# Designing a nanobody against the Neisseria gonorrhoeae KfrB domain-containing protein

Target sequence: MEAEKQRVLVLNKQHLFETEKDGKWITQAVKPAPANMKPGIYLLHTAKSPQDSVRYEGQIVFQNDSYVYQKTRQSIVTYPCPLSAPVPSVGEVV

Starting nanobody, numbered sequentially: EVQLVESGGGLVQAGGSLRLSCAASGSISSAEAVGWYRQAPGKQRVVVASINSGGGTYYSNSVKGRFTISRDNAKNTVYLQMNSLKPEDTAVYYCWLLGRGFTLYWGQGTQVTVSS

In silico complex, binder last:
Amino acid sequence: MEAEKQRVLVLNKQHLFETEKDGKWITQAVKPAPANMKPGIYLLHTAKSPQDSVRYEGQIVFQNDSYVYQKTRQSIVTYPCPLSAPVPSVGEVV
Amino acid sequence: EVQLVESGGGLVQAGGSLRLSCAASGSISSAEAVGWYRQAPGKQRVVVASINSGGGTYYSNSVKGRFTISRDNAKNTVYLQMNSLKPEDTAVYYCWLLGRGFTLYWGQGTQVTVSS
């Protein structure tokens, strides 16, 4: 049994968070997409932890209670950052 | 650059307690967040607990109610009090700091082994 896969779809100016269940993608949340976020598929489950002390540049594409996800040119990087503090919004380039 | 050094790990019987410490070479009060990862053998590193600049805390469901994160900004030190330890808590525990610009730092880790 594999862990549940997660992705964001950006379509028609909407930001869809989806999880995979029993071979099907299920939409869990829909929000307006930031204007500067390109349409497409962002595979969150492929995210990697950053290398120690390395700064990455890219757009924040998703965040939850414990992680923030950043799309770089090559991959998605995830950071441990709780939402209860001021953190970059989805769409911000950091 | 920030350096982090963890201490306080060791071998403990199930039901016991340990307190981990993490000394930071830079100011933790200016960090976006600080916290702890753990990595069990053969598994990916996961967030255990964190505390942000505003004092908000996060705990994974597996440790909620048993672990307490705290910090001492004057000493640049982060703590993890681990109570009611279980064998499944066995892992290398890493302190981490997320600085400005979203640069993540972590230490070399400290081994926690919980025997049944």

All structures and binding effects here are computed, not measured.

## Round 1

Binder G56 grazes target S84, while Y58 contacts target D65 and S66. Binder L104 packs on target P50 and P80 and shares a backbone hydrogen bond with target S53. What does G56S/Y58G/L104R do?

Prediction: The variant is predicted to bind more weakly, with no reliable pose. Losing a ring and placing a charge between prolines could both hurt.

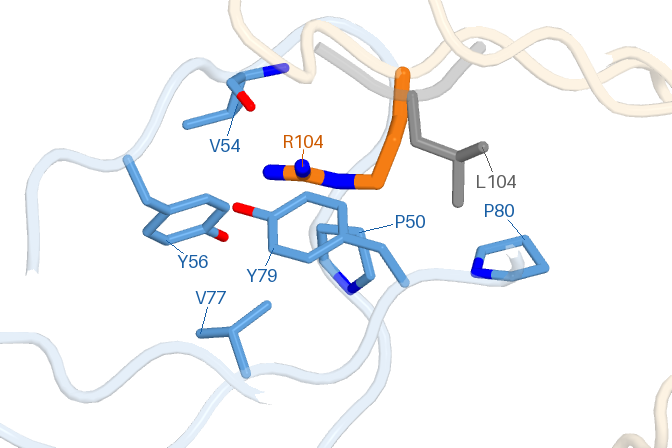
L104R overlaid on the parent's pose near target P50 and P80, with the old side chain gray, the new orange and target residues blue. The close-ups each come from a single predicted structure, whose polar contacts are dashed; the text follows the consensus of the predictions, so the two can differ.

## Round 2

In CDR3, binder F102 rests against target V68, Y79, C81 and P88. How does F102H fare?

Prediction: Weaker binding is expected, and placement becomes uncertain. Histidine is probably too polar for this hydrophobic patch.

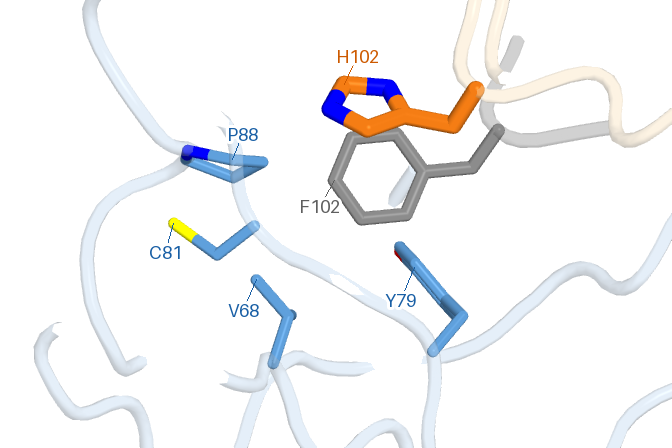
F102H with target V68, Y79, C81 and P88.

## Round 3

Binder S50 touches target P82, and F102 occupies that same hydrophobic patch. What about S50F/F102Y?

Prediction: The pair is predicted to bind more weakly, without a dependable pose. Added bulk at 50 or a hydroxyl at 102 may be responsible.

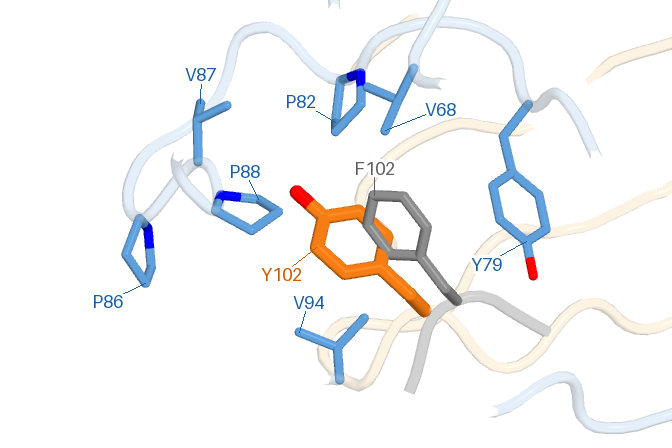
F102Y with target V68, Y79 and P88.

## Round 4

Binder S50 meets target P82, G56 brushes target S84, and L98 packs against target C81. What follows from S50A/G56A/L98T?

Prediction: Computed binding weakens, and no clear pose emerges. Threonine offers less nonpolar surface than leucine, though any of the mutations could contribute.

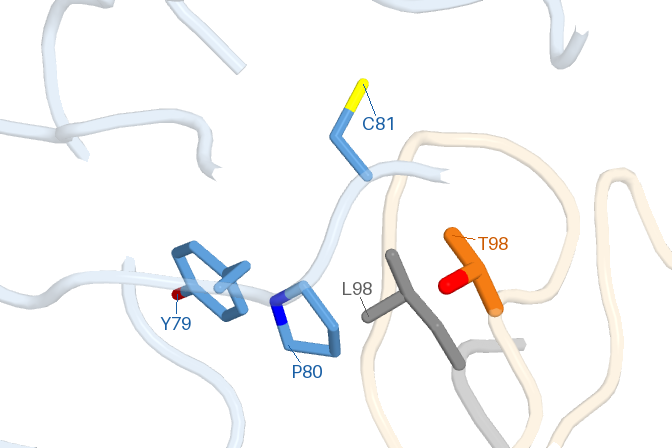
L98T with target Y79, P80 and C81.

## Round 5

The binder's S53, in CDR2, only skims target P86. Does S53G matter?

Prediction: It is predicted to bind more weakly, with an uncertain pose. So faint a contact hardly explains this; glycine may loosen the loop.

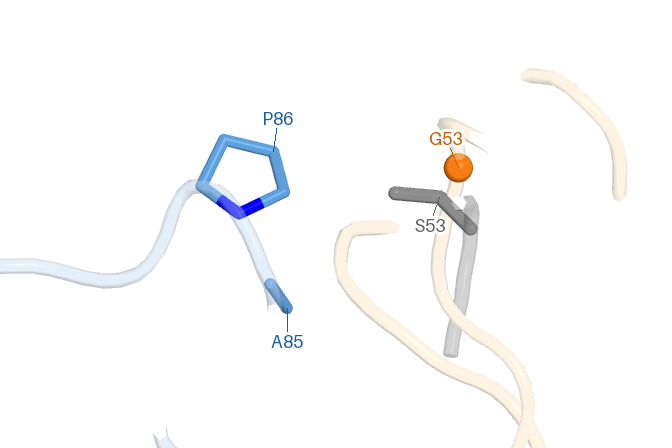
Binder S53G with target A85 and P86.

## Round 6

Binder F102 contacts target V68, Y79, C81 and P88, while T103 and Y105 both lie against target S53. What does F102L/T103V/Y105H change?

Prediction: This variant is predicted to bind more tightly and becomes the parent sequence. L102 packs on target Y79, P88 and V94, V103 adds target R55, and H105 hydrogen-bonds to target S53. Extra packing and the new bond may both help.

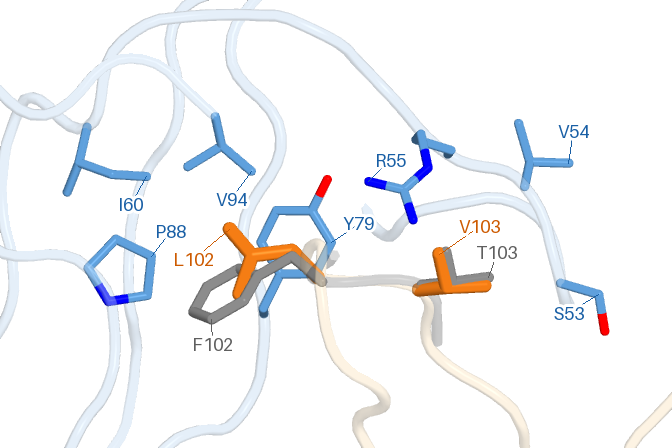
F102L and T103V with target S53, R55, Y79, P88 and V94.

## Round 7

In CDR1, binder E32 barely reaches target P86 and V87; Y58 contacts target D65 and S66. How does E32Y/Y58L compare?

Prediction: Tighter binding is predicted, and both mutations carry forward. Y32 covers target P86, V87 and P88, a nonpolar stretch that plausibly prefers a ring to a charge. L58 keeps target S66. Binder A33 gains target C81 and N52 hydrogen-bonds to the target's P82 backbone, although V47 loses its backbone bond to target Y67.

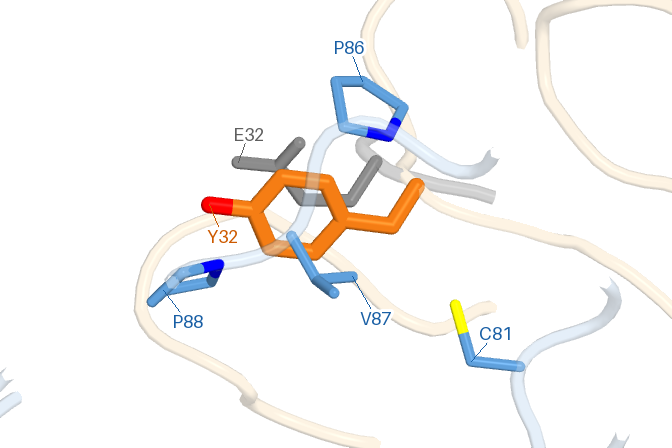
E32Y with target P86, V87 and P88.

## Round 8

Binder L58 touches target S66, and H105 hydrogen-bonds to target S53. What if L58Y/H105Y restores both tyrosines?

Prediction: The reversal is predicted to bind more weakly. Both rings still pack on those serines, but the hydrogen bond at 105 disappears, along with the new A33 and N52 contacts. Those losses are the likely cost.

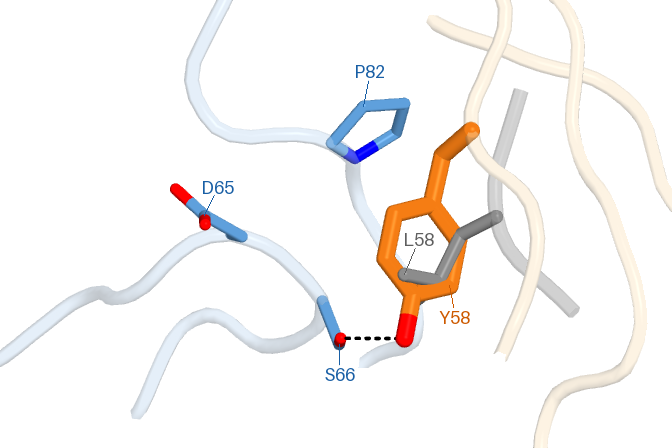
L58Y with target D65, S66 and P82.

## Round 9

Binder W96 packs on target P80, L98 meets target Y79 and C81, and R100 has no lasting partner. What is the effect of W96V/L98H/R100K?

Prediction: Modelled binding is far weaker, with no trustworthy pose. Shrinking 96 and making 98 polar may strip away central hydrophobic packing.

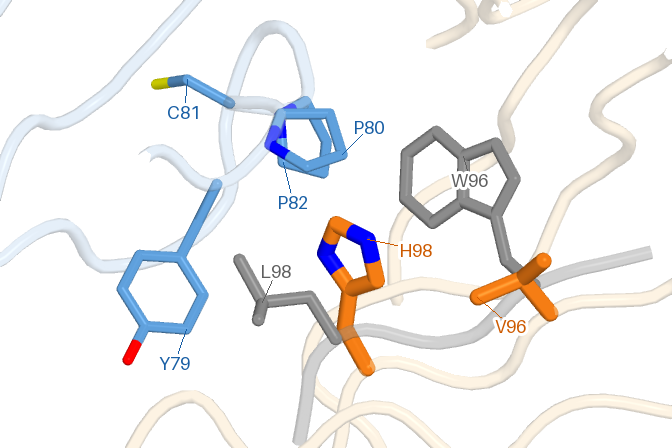
L98H and W96V with target Y79, P80, C81 and P82.

## Round 10

Binder G56 grazes target P82, L98 contacts target Y79 and C81, and L104 meets target P50, S53 and P80. How does G56S/L98D/L104Q do?

Prediction: It is predicted to bind much more weakly and cannot be placed reliably. Polar replacements for both leucines probably suit these nonpolar surfaces poorly.

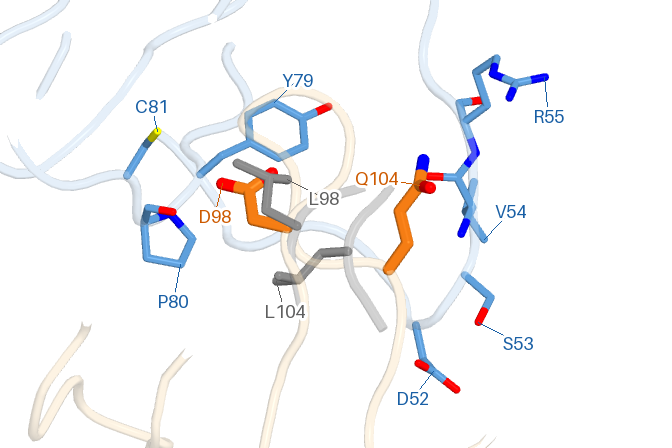
L104Q and L98D overlaid on the parent's pose near target S53, Y79, P80 and C81.

## Round 11

Binder R100 makes no persistent target contact. Does reversing its charge with R100E matter?

Prediction: Computed binding is about the same, so the parent sequence stays. E100 also lacks a steady partner, which likely explains the tolerance.

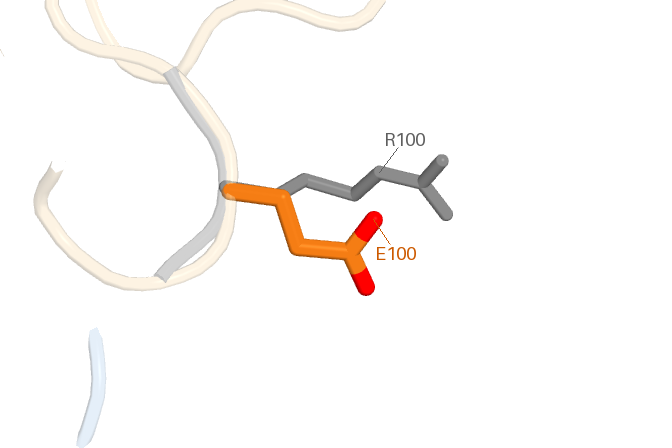
R100E, with no target residue close enough to draw.

## Round 12

Binder S53 and G101 lightly touch target P86 and R55, respectively. What does S53V/G101F bring?

Prediction: Predicted binding hardly moves, and neither mutation is kept. Both new side chains pack on those partners, and binder W106 gains target P50. Losing the A33 contact with target C81 and the N52 bond to target P82 may offset this.

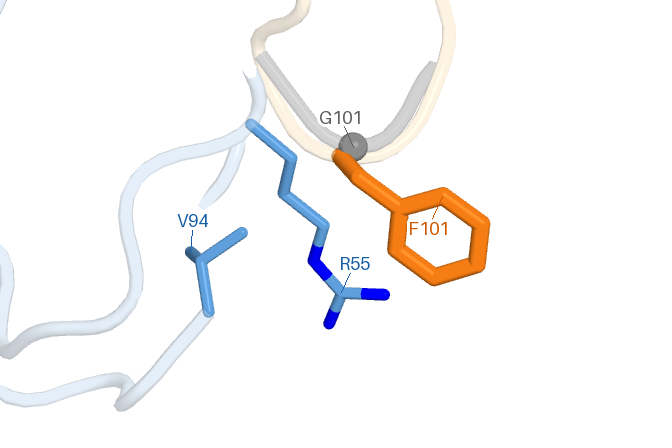
G101F with target R55 and V94.

## Round 13

Binder S50 sits against target P82, and L102 against target Y79 and V94. What happens with S50L/L102G?

Prediction: Much weaker binding is expected, with no convincing pose. Glycine removes the hydrophobic side chain at 102, and leucine may crowd position 50.

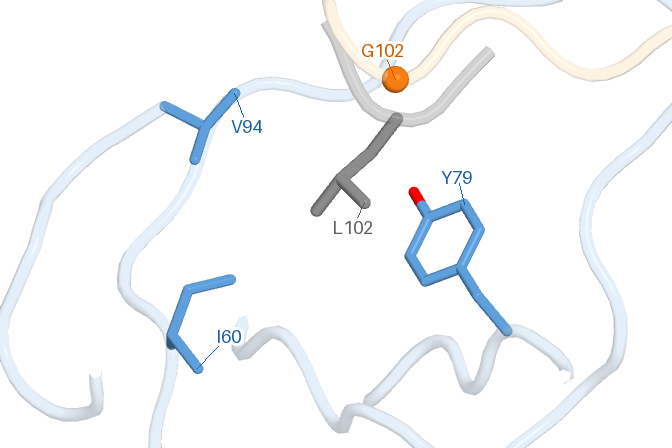
L102G overlaid on the parent's pose near target I60, Y79 and V94.

## Round 14

Binder V103 packs on target S53 and R55. How much does V103T, swapping a methyl for a hydroxyl, matter?

Prediction: This mutation alone is predicted to bind far more weakly, leaving the pose uncertain. The two residues have similar shapes, so nonpolar character appears to count, perhaps against the arginine's carbon chain.

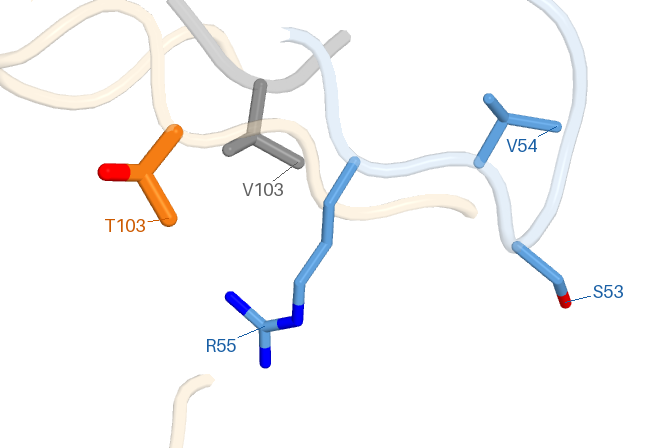
V103T with target S53, V54 and R55.

## Round 15

Binder S50 contacts target P82. What does removing its side chain with S50G do?

Prediction: The variant is predicted to bind more tightly and becomes the parent sequence. G50 scarcely touches target P82, and binder A33 and L98 lose target C81. The contacts do not explain the gain; perhaps the proline simply needs room.

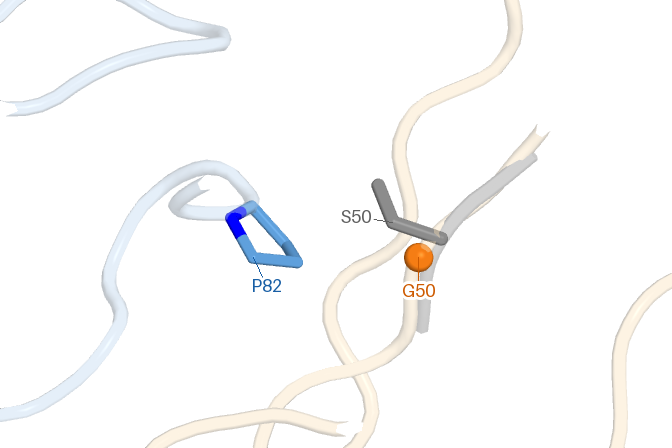
S50G with target P82.

## Round 16

Binder G56 brushes target P82 and L83, while L98 packs on target Y79. How does G56A/L98R fare?

Prediction: Computed binding is far weaker. A56 contacts target L83, R98 hydrogen-bonds to the target backbone at P80 and P86, and binder R45 gains a backbone bond with target S49. However, binder Y32 loses target V87 and P88, and N52 loses packing on target P82. The new bonds apparently cannot repay that loss.

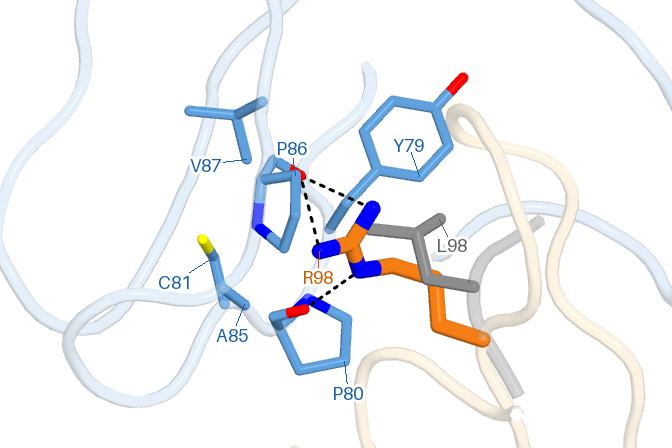
L98R with target Y79, P80 and P86.

## Round 17

Binder Y32 covers target P86, V87 and P88, L102 touches target Y79, and V103 meets target S53 and R55. What results from Y32L/L102F/V103Q?

Prediction: The combination is predicted to bind much more weakly. F102 adds target V68 and P88, and L98 regains target C81, but L32 only grazes target C81 and V87, and Q103 keeps just target R55. Losing the ring at 32 and making 103 polar probably outweigh the gains.

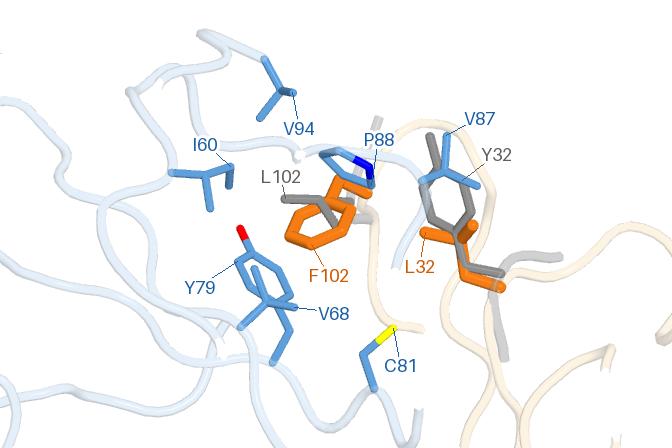
L102F and Y32L with target V68, Y79, V87 and P88.

## Round 18

Binder G101 skims target R55, and V103 packs on target S53 and R55. What about G101P/V103I?

Prediction: Tighter binding is predicted, and both mutations are kept. P101 now packs on target R55, while I103 retains both partners. More nonpolar surface or a stiffer loop could explain the gain.

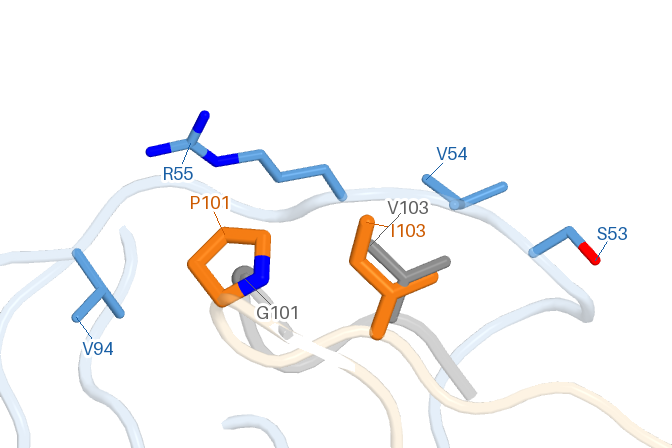
V103I and G101P with target S53, R55 and V94.

## What this target wants from a binder

The round 18 design is the best overall, predicted to bind far more tightly than the starting nanobody, with a confidently modelled interface.

Final sequence: EVQLVESGGGLVQAGGSLRLSCAASGSISSAYAVGWYRQAPGKQRVVVAGINSGGGTLYSNSVKGRFTISRDNAKNTVYLQMNSLKPEDTAVYYCWLLGRPLILHWGQGTQVTVSS

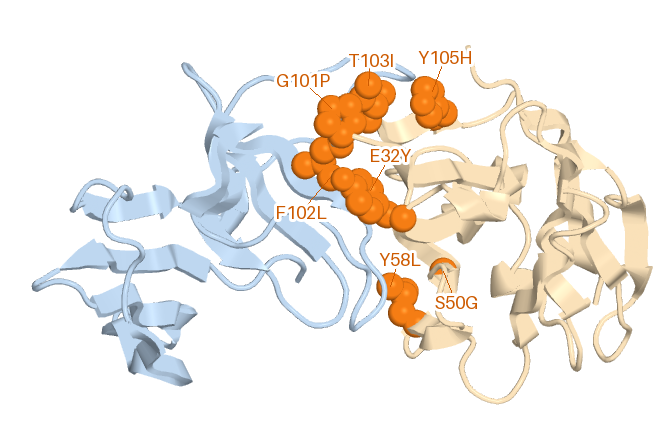
The final complex, with the target pale blue, the binder pale orange and side chains differing from the start as orange spheres.

The predictions favor a largely hydrophobic CDR3: W96 on target P80 and P82, L98 and L102 on target Y79, P101 and I103 on target R55, and L104 on target P50 and P80. Hydrogen bonds secure the edge, from binder H105 and the L104 backbone to target S53, and between binder W106 and target D52 through the backbone.

Elsewhere, they favor an aromatic ring at binder 32 over target P86 to P88, glycine at 50, and leucine at 58, with N52 hydrogen-bonding to the target's L83 backbone. Binder position 100 tolerates either charge.

Single mutations argue against histidine at binder 102, threonine at 103 and glycine at 53. Evidence from combined mutations alone also discourages bulk at 50, replacing G56, shrinking W96, and polar or charged side chains at 98 and 104.